Designing a nanobody against a dehydratase

The starting design is a 116-residue nanobody (VHH) with no reliably modelled position on its target, 4a-hydroxytetrahydrobiopterin dehydratase from Thiotrichaceae. All structures and binding changes here are computed predictions, not observations.

Target sequence: MSAENLDQAWKVSKRPANISRSFQFETYDALRQFLDDLADVSEKAGYYPNLNFTRTQVNVSIESDADELGSREYQFAEQTDALLTQQAA

Starting design: QVQLQESGGGLVQAGGSLRLSCAASGNTSGIYEMGWYRQAPGKEREFVAGILRRLPFSADSVKGRFTISRDNAKNTVYLQMNSLKPEDTAVYYCAAEWGRGGDVYWGQGTQVTVSS

The two are predicted to dock like this:
């Protein structure tokens, strides 16, 4: 996956190499389900993003160890976004 | 039944570091999430950091300064607090959620005091 396929809601930084997105939830149950699902994604990928909470939002921050963003980071971001469509009834 | 025991609090100068520990005992296999809250005098208890399985998360107010980690073999969660500020002064409480959406168990708290 490349940066051009990434949802525009992801904010890209190159110094330091980081992509981040805030996710808004209407209910506590939806937020908890998102966290549980993201934990599964993280364990399968062997990568754990930085998560910061403010009020009703979760900010997901994906940082590159290699000082450059690569397909790993973009793929993780895409897998994170996919969790939103899994919650649609 | 789950029992939580905090340790590692104390007095430290601003800019310093402390590491808090929370050891869980009892029926620990059902613990879904563990974390840290704090309460300063005259303020409401606020979330600091938590860990869901191996996924850590924290409040924005401690971003980049506090790190939560877990030692599953010891049923212990740690809070590494760096770059401490006087406003971090509070009683820090460990909490454990039993099952998803279940009972929450609390420790008795450990005092952290950051002097200028």
């Amino acid at each position: 996956m490349s940066a051009e396929n990434l949802d525009q809601a992801w904010k890209v930084s190159k110094r330091p190499a980081n992509i981040s997105r805030s996710f808004q939830f209407e209910t506590y149950d939806a937020l908890r389900q998102f966290l549980d699902d993201l934990a599964d994604v993280s364990e399968k990928a062997g990568y754990y993003p930085n998560l910061n909470f403010t009020r009703t939002q979760v900010n997901v921050s994906i940082e590159s160890d290699a000082d450059e963003l690569g397909s790993r980071e973009y793929q993780f971001a895409e897998q994170t976004d996919a969790l939103l469509t899994q919650q649609a009834a | 039944q789950v029992q939580l025991q905090e340790s590692g609090g104390g007095l430290v100068q601003a800019g310093g570091s402390l590491r808090l520990s929370c050891a869980a005992s009892g029926n620990t296999s059902g613990i879904y999430e563990m974390g840290w809250y704090r309460q300063a005098p005259g303020k409401e208890r606020e979330f600091v950091a938590g860990i869901l399985r191996r996924l850590p998360f924290s409040a924005d107010s401690v971003k980049g300064r506090f790190t939560i980690s877990r030692d599953n073999a010891k049923n212990t969660v740690y809070l590494q607090m760096n770059s401490l500020k006087p406003e971090d002064t509070a009683v820090y409480y460990c909490a454990a959620e039993w099952g998803r959406g279940g009972d929450v168990y609390w420790g008795q708290g450990t005092q952290v005091t950051v002097s200028s």

Numbering runs sequentially along each chain, without an antibody scheme. Substitutions are always in the binder, and their contact partners belong to the target. Each design is built on and compared with the baseline, the best design up to that point.

1. Problem: Binder Arg54, Phe57 and Ala59, in the CDR2 loop, have no dependable contacts yet. Would R54G, F57I and A59Y be predicted to help or hurt the interaction? Solution: Help, greatly, and this becomes the baseline. Ile57 rests against target Leu51 and Phe53. Tyr59 lies against Phe53 and Thr54 and hydrogen-bonds to the Arg55 backbone, while Gly54 grazes Tyr48. Covering a hydrophobic target strand probably anchors the loop, though no substitution can be credited alone.

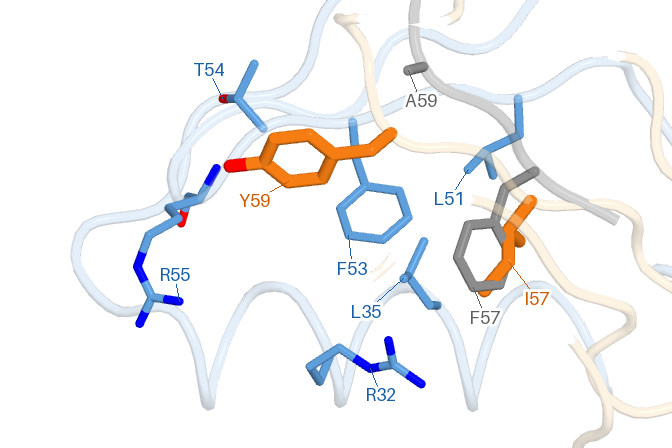
F57I and A59Y near target Leu51, Phe53, Thr54 and Arg55, with old side chains gray, new ones orange and target residues blue. Each close-up shows one of several predicted models, with close polar atoms joined by dashes; some don't hold up in repeat predictions, and the text doesn't count them.

2. Problem: Binder Arg53 forms salt bridges with target Asp40 and Glu43, while Val104 in CDR3 has no lasting contact. True or false: the R53K, V104G variant is predicted to bind less tightly than the baseline. Solution: False; it is predicted to bind more tightly, and both substitutions are kept. Lys53 pairs with Asp36 and Asp40 and touches Ala39, and Gly104 makes no stable contact. Binder Pro56 gains Tyr48, while Leu52 leaves Ala39 and Arg100 leaves Asp36. The shorter lysine may suit this acidic helix face better.

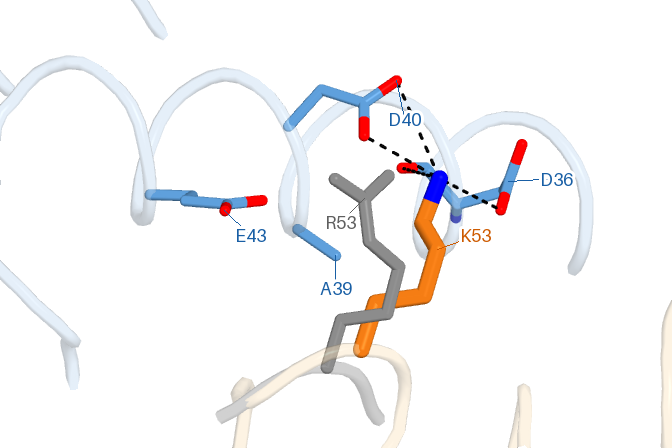
R53K beside target Asp36, Ala39, Asp40 and Glu43.

3. Problem: Binder Gly54 skims target Tyr48, and Ile57 sits against Leu51 and Phe53. True or false: G54L with I57L would cost some predicted binding. Solution: True, much is lost, so the baseline stays. Leu54 presses on Tyr48 and Leu57 adds Leu35, but binder Pro56 loses Tyr48 and Lys53 trades Asp36 for Glu43. With packing also gained elsewhere, the contacts do not readily explain the loss. The loop may need glycine's flexibility or isoleucine's shape.

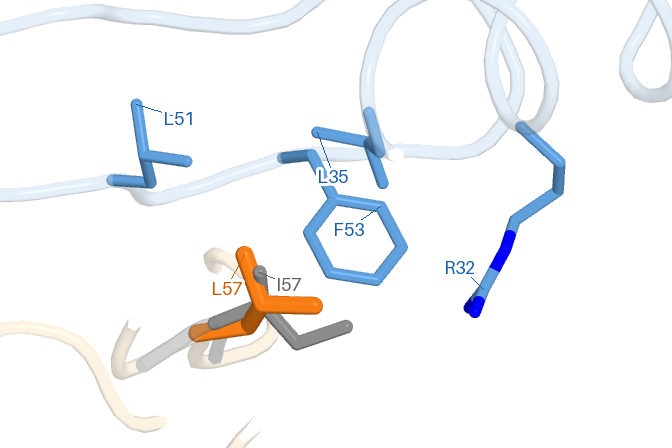
I57L among target Arg32, Leu35, Leu51 and Phe53.

4. Problem: Binder Glu33 in CDR1 pairs with target Arg32, and Leu55 nestles among Leu38, Ala39, Tyr48 and Pro49. In your view, do E33V and L55F make the binder stick better in the model? Solution: No, predicted binding is much worse, and neither is kept. The binder no longer docks convincingly. Valine cannot form the salt bridge, and phenylalanine may overfill the hollow between target helix and loop.

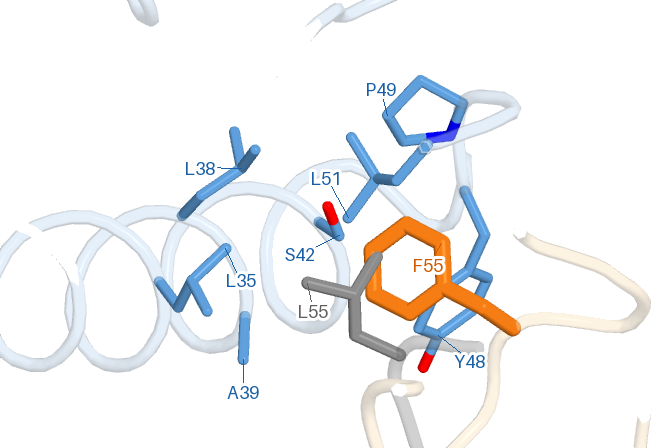
L55F with target Leu38, Ala39, Tyr48 and Pro49.

5. Problem: Binder Ser58 makes backbone-to-backbone hydrogen bonds with target Leu51 and Phe53, and also bonds to the Leu51 backbone through its side chain. Tyr59 covers Phe53 and Thr54 and bonds to the Arg55 backbone. Would you expect S58Q and Y59W to help engagement? Solution: Yes, they are predicted to help, giving a new baseline. Gln58 preserves the backbone pairing and leans on Asn52. Trp59 spans Phe53, Thr54 and Arg55. Broader packing plausibly outweighs the lost side-chain hydrogen bonds.

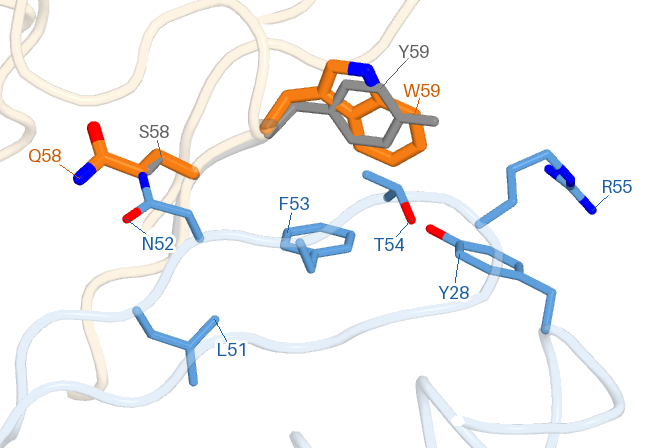
S58Q and Y59W along target Leu51, Asn52, Phe53, Thr54 and Arg55.

6. Problem: Binder Trp59 covers target Phe53, Thr54 and Arg55. Arg100 in CDR3 forms a salt bridge with Asp29, lies along Arg32 and Gln33, and hydrogen-bonds to Gln33. Would W59Y with R100Y help or hurt? Solution: Hurt, severely, by prediction, so the baseline holds. Tyr59 bonds to the Arg55 backbone instead of packing there, and Tyr100 finds no lasting partner. Losing arginine's charge and reach probably matters.

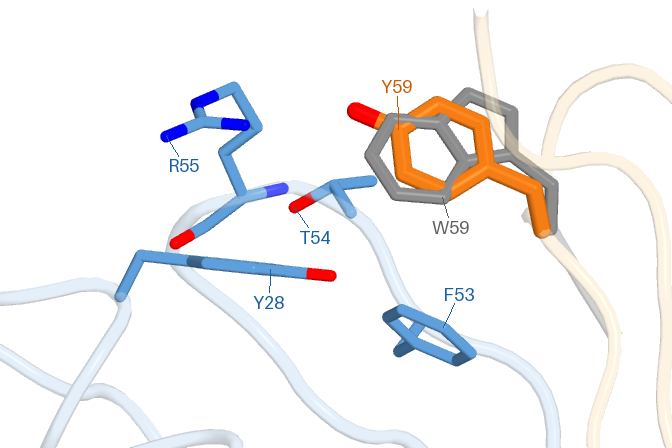
W59Y near target Tyr28, Phe53, Thr54 and Arg55.

7. Problem: Binder Arg100 engages target Asp29, Arg32 and Gln33, while Gly101 has no regular partner. True or false: the R100Y, G101R variant is predicted to bind less tightly. Solution: True, and it is set aside. Tyr100 offers only a hydrogen bond to Gln33, which Arg101 merely brushes. An arginine one position along apparently cannot replace the salt bridge to Asp29.

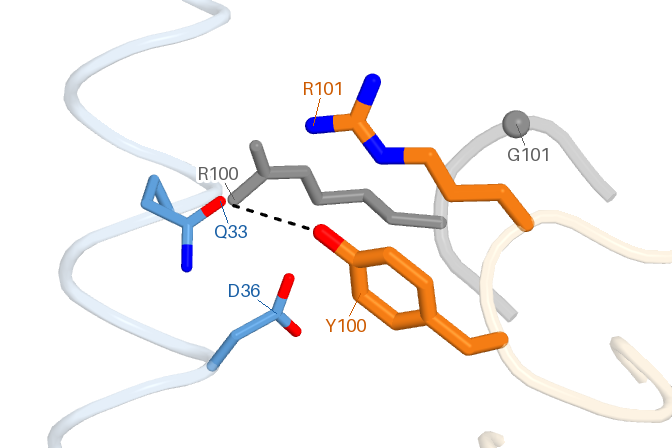
R100Y and G101R near target Gln33 and Asp36, with the old binder laid onto the new pose.

8. Problem: Binder Trp59 rests on target Phe53, Thr54 and Arg55, and Gly101 makes no consistent contact. True or false: W59Y with G101R would cost some predicted binding. Solution: True, and the baseline is unchanged. Tyr59 again swaps packing on Arg55 for a backbone bond, and Arg101 grazes Asp29 and Gln33. Binder Arg100 loses its bridge to Asp29, Lys53 its bridge to Asp36, and Gln58 its backbone bond to Leu51. The added arginine may disturb its neighbour, or the smaller ring may shift the fit.

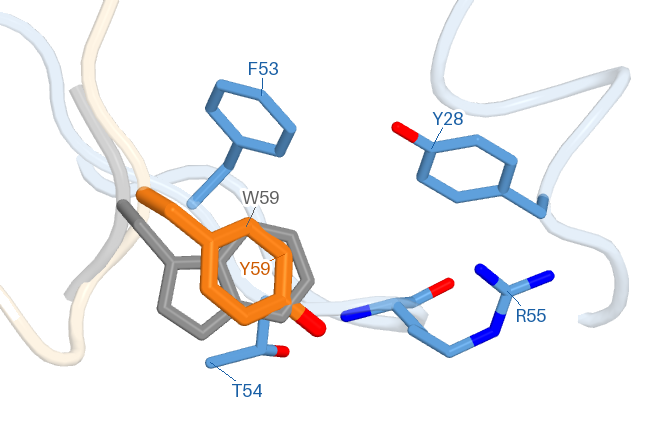
W59Y beside target Tyr28, Phe53, Thr54 and Arg55.

9. Problem: Binder Lys53 pairs with target Asp36 and Asp40 and touches Ala39, while Trp59 covers Phe53 through Arg55. Do K53R and W59M improve the modelled grip? Solution: No, predicted binding is far worse, and both are dropped. Arg53 returns to Asp40 and Glu43, and Met59 misses Arg55. Despite some new packing elsewhere, binder Pro56 leaves Tyr48 and Gln58 loses its bond to Leu51. The shifts largely reverse those of design 2, suggesting that lysine seats the loop better, though methionine may share the blame.

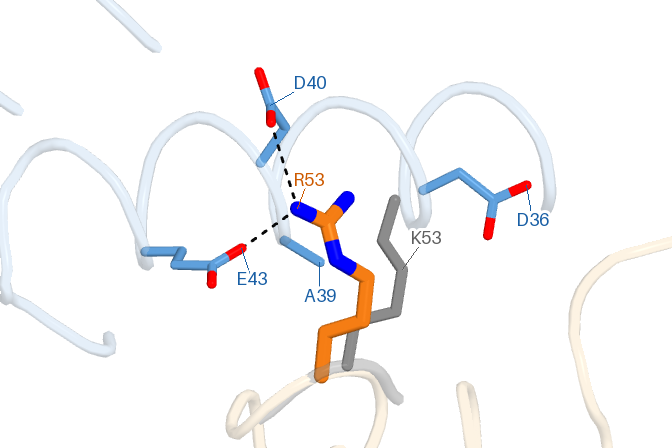
K53R facing target Asp36, Ala39, Asp40 and Glu43.

10. Problem: Binder Leu55 fills the hollow formed by target Leu38, Ala39, Tyr48 and Pro49, and Arg100 holds Asp29, Arg32 and Gln33. Would you expect L55W and R100P to help engagement? Solution: No, they are predicted to hinder it badly, and the baseline remains. No trustworthy pose emerges. Tryptophan may be too bulky, while proline removes the charge and constrains the CDR3 backbone.

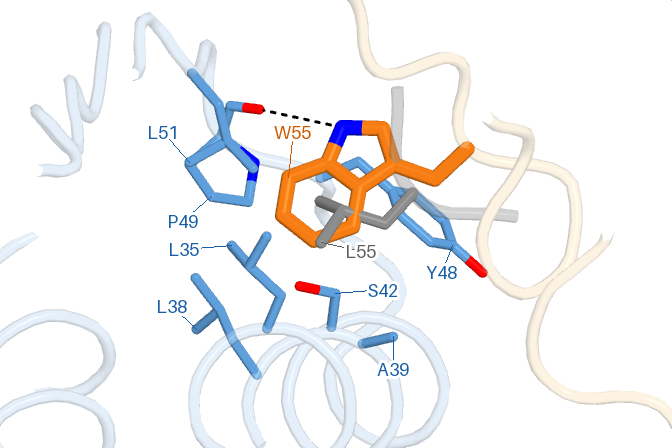
L55W with target Leu35, Leu38, Ala39, Tyr48 and Pro49.

11. Problem: Binder Glu33 pairs with target Arg32, and Arg100 pairs with Asp29 while contacting Arg32 and Gln33. Would E33F with R100N help or hurt? Solution: Hurt, by a large predicted margin, so neither is adopted. Neither new side chain holds a contact, and a new bond from binder Lys53 to the Asp36 backbone does not compensate. This charged stretch of helix seems to need oppositely charged partners.

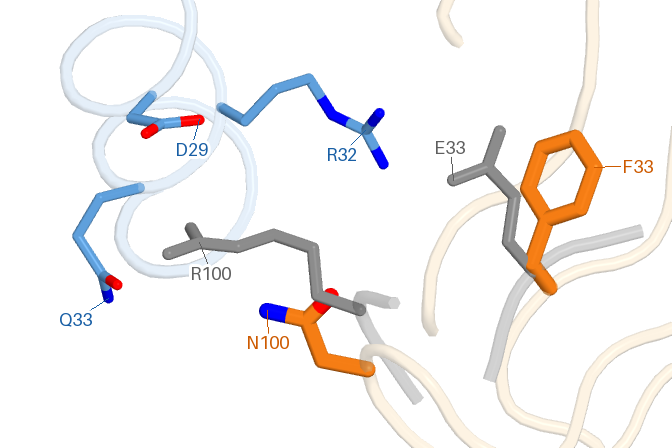
E33F and R100N near target Asp29, Arg32 and Gln33.

12. Problem: Binder Leu52 touches target Leu35, Ile57 meets Leu51 and Phe53, and Trp59 covers Phe53 through Arg55. True or false: the L52I, I57L, W59A variant is predicted to bind less tightly. Solution: True, far less, and the baseline stands. Its placement becomes uncertain. Removing the large ring is a plausible cause, but the altered branching at 52 and 57 could contribute.

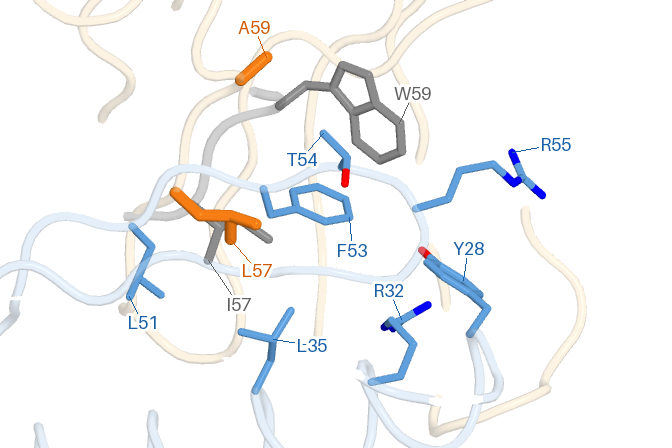
I57L and W59A with target Leu35, Leu51, Phe53, Thr54 and Arg55.

13. Problem: Binder Trp59 reaches target Phe53, Thr54 and Arg55, and Arg100 reaches Asp29, Arg32 and Gln33. True or false: W59F with R100K would cost some predicted binding. Solution: True, so both are discarded. Phe59 keeps Phe53 and Thr54 but misses Arg55, and Lys100 retains only the hydrogen bond to Gln33. Aromatic character and positive charge are conserved, so size and shape probably count too.

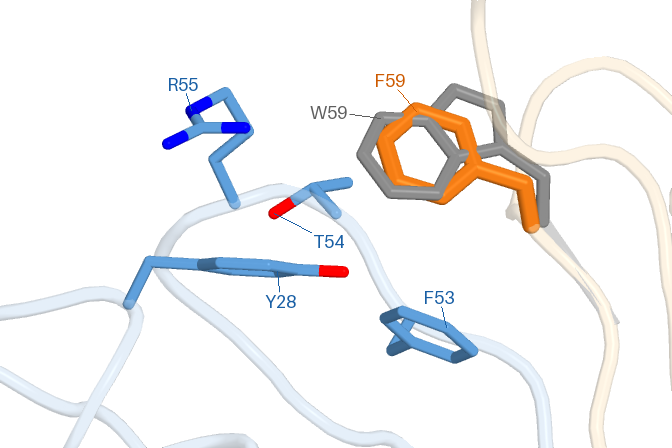
W59F near target Tyr28, Phe53, Thr54 and Arg55.

14. Problem: Binder Leu55 occupies the hollow by target Leu38 and Tyr48, Gln58 pairs with the strand and touches Asn52, and Arg100 bridges to Asp29. Do L55T, Q58R and R100F make the modelled binder stick better? Solution: No, predicted binding is much worse, and none is kept. The model cannot place the binder reliably. Small, polar threonine may underfill the hollow, and phenylalanine cannot form a salt bridge; the role of Arg58 is unclear.

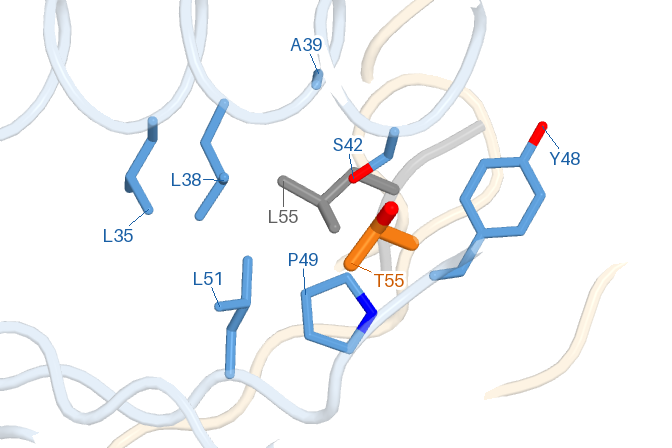
L55T with target Leu38, Ala39, Ser42, Tyr48 and Pro49.

15. Problem: Binder Leu55 contacts target Leu38, Ala39, Tyr48 and Pro49, and Trp59 contacts Phe53 through Arg55. Would you expect L55M and W59M to help engagement? Solution: No, they are predicted to hinder it greatly, leaving the baseline in place. Met55 keeps leucine's partners and adds Leu51, but Met59 misses Arg55. Binder Arg100 slips off Arg32, while Lys53 gains a bond to the Asp36 backbone. Flexible methionines may fit less firmly, and W59M also appears in design 9, so L55M need not be responsible.

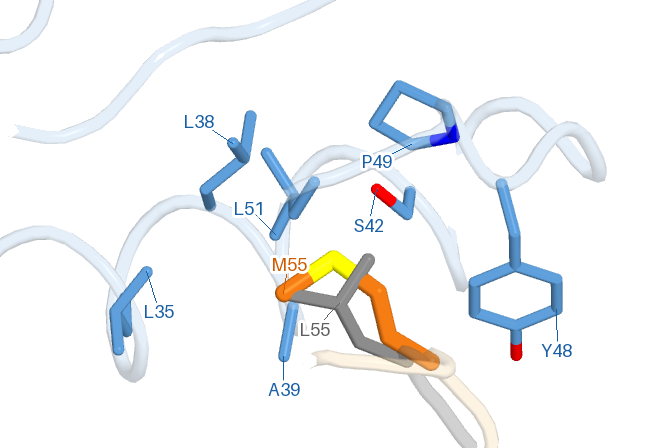
L55M among target Leu38, Ala39, Tyr48, Pro49 and Leu51.

16. Problem: Binder Leu52 rests on target Leu35, and Gly54 just reaches Tyr48. Would L52P with G54P help or hurt? Solution: Hurt, heavily, in the prediction, and neither is carried forward. No dependable pose remains. Proline restricts the backbone and lacks an amide hydrogen, so these substitutions probably distort CDR2.

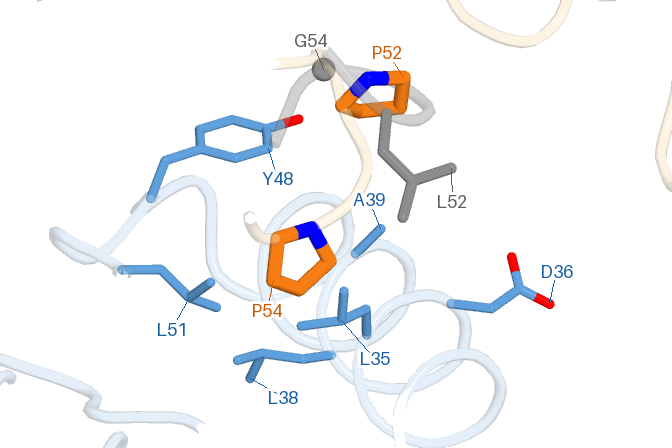
L52P and G54P near target Leu35, Ala39 and Tyr48, with the variant laid onto the earlier design's pose.

Design 5 is the best overall, with a confidently modelled interface and far better predicted binding than the start. It carries R53K, R54G, F57I, S58Q, A59W and V104G.

Final design: QVQLQESGGGLVQAGGSLRLSCAASGNTSGIYEMGWYRQAPGKEREFVAGILKGLPIQWDSVKGRFTISRDNAKNTVYLQMNSLKPEDTAVYYCAAEWGRGGDGYWGQGTQVTVSS

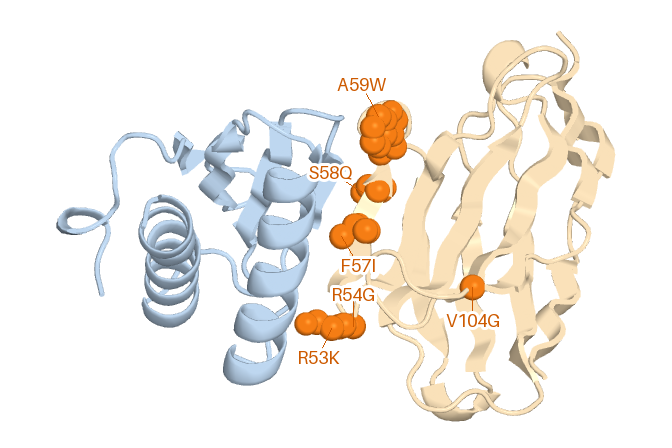
The whole final complex, with the target pale blue, the binder pale orange and side chains that differ from the start as orange spheres.

The predictions favor a CDR2 that pairs its backbone with the target's Leu51 to Phe53 strand, through binder Gln58 and neighbouring framework Asp60. Around that pairing they favor hydrophobic cover: isoleucine at 57, a broad tryptophan at 59, and framework Phe47 against target Phe53. They also favor a medium-sized leucine at 55 in the hollow by Leu38 and Tyr48, leucine at 52 against Leu35, and glycine at 54 within the loop.

Along the target helix, they favor matched charges: binder Lys53 for Asp36 and Asp40, Glu33 for Arg32, and Arg100 for Asp29, with Tyr32 adding a hydrogen bond to Asp36. They argue against smaller residues at 59, aromatic or small polar ones at 55, new prolines in CDR2, losing the charge at 33, and replacing or moving Arg100. Because substitutions always come in groups, each preference is an inference from combinations.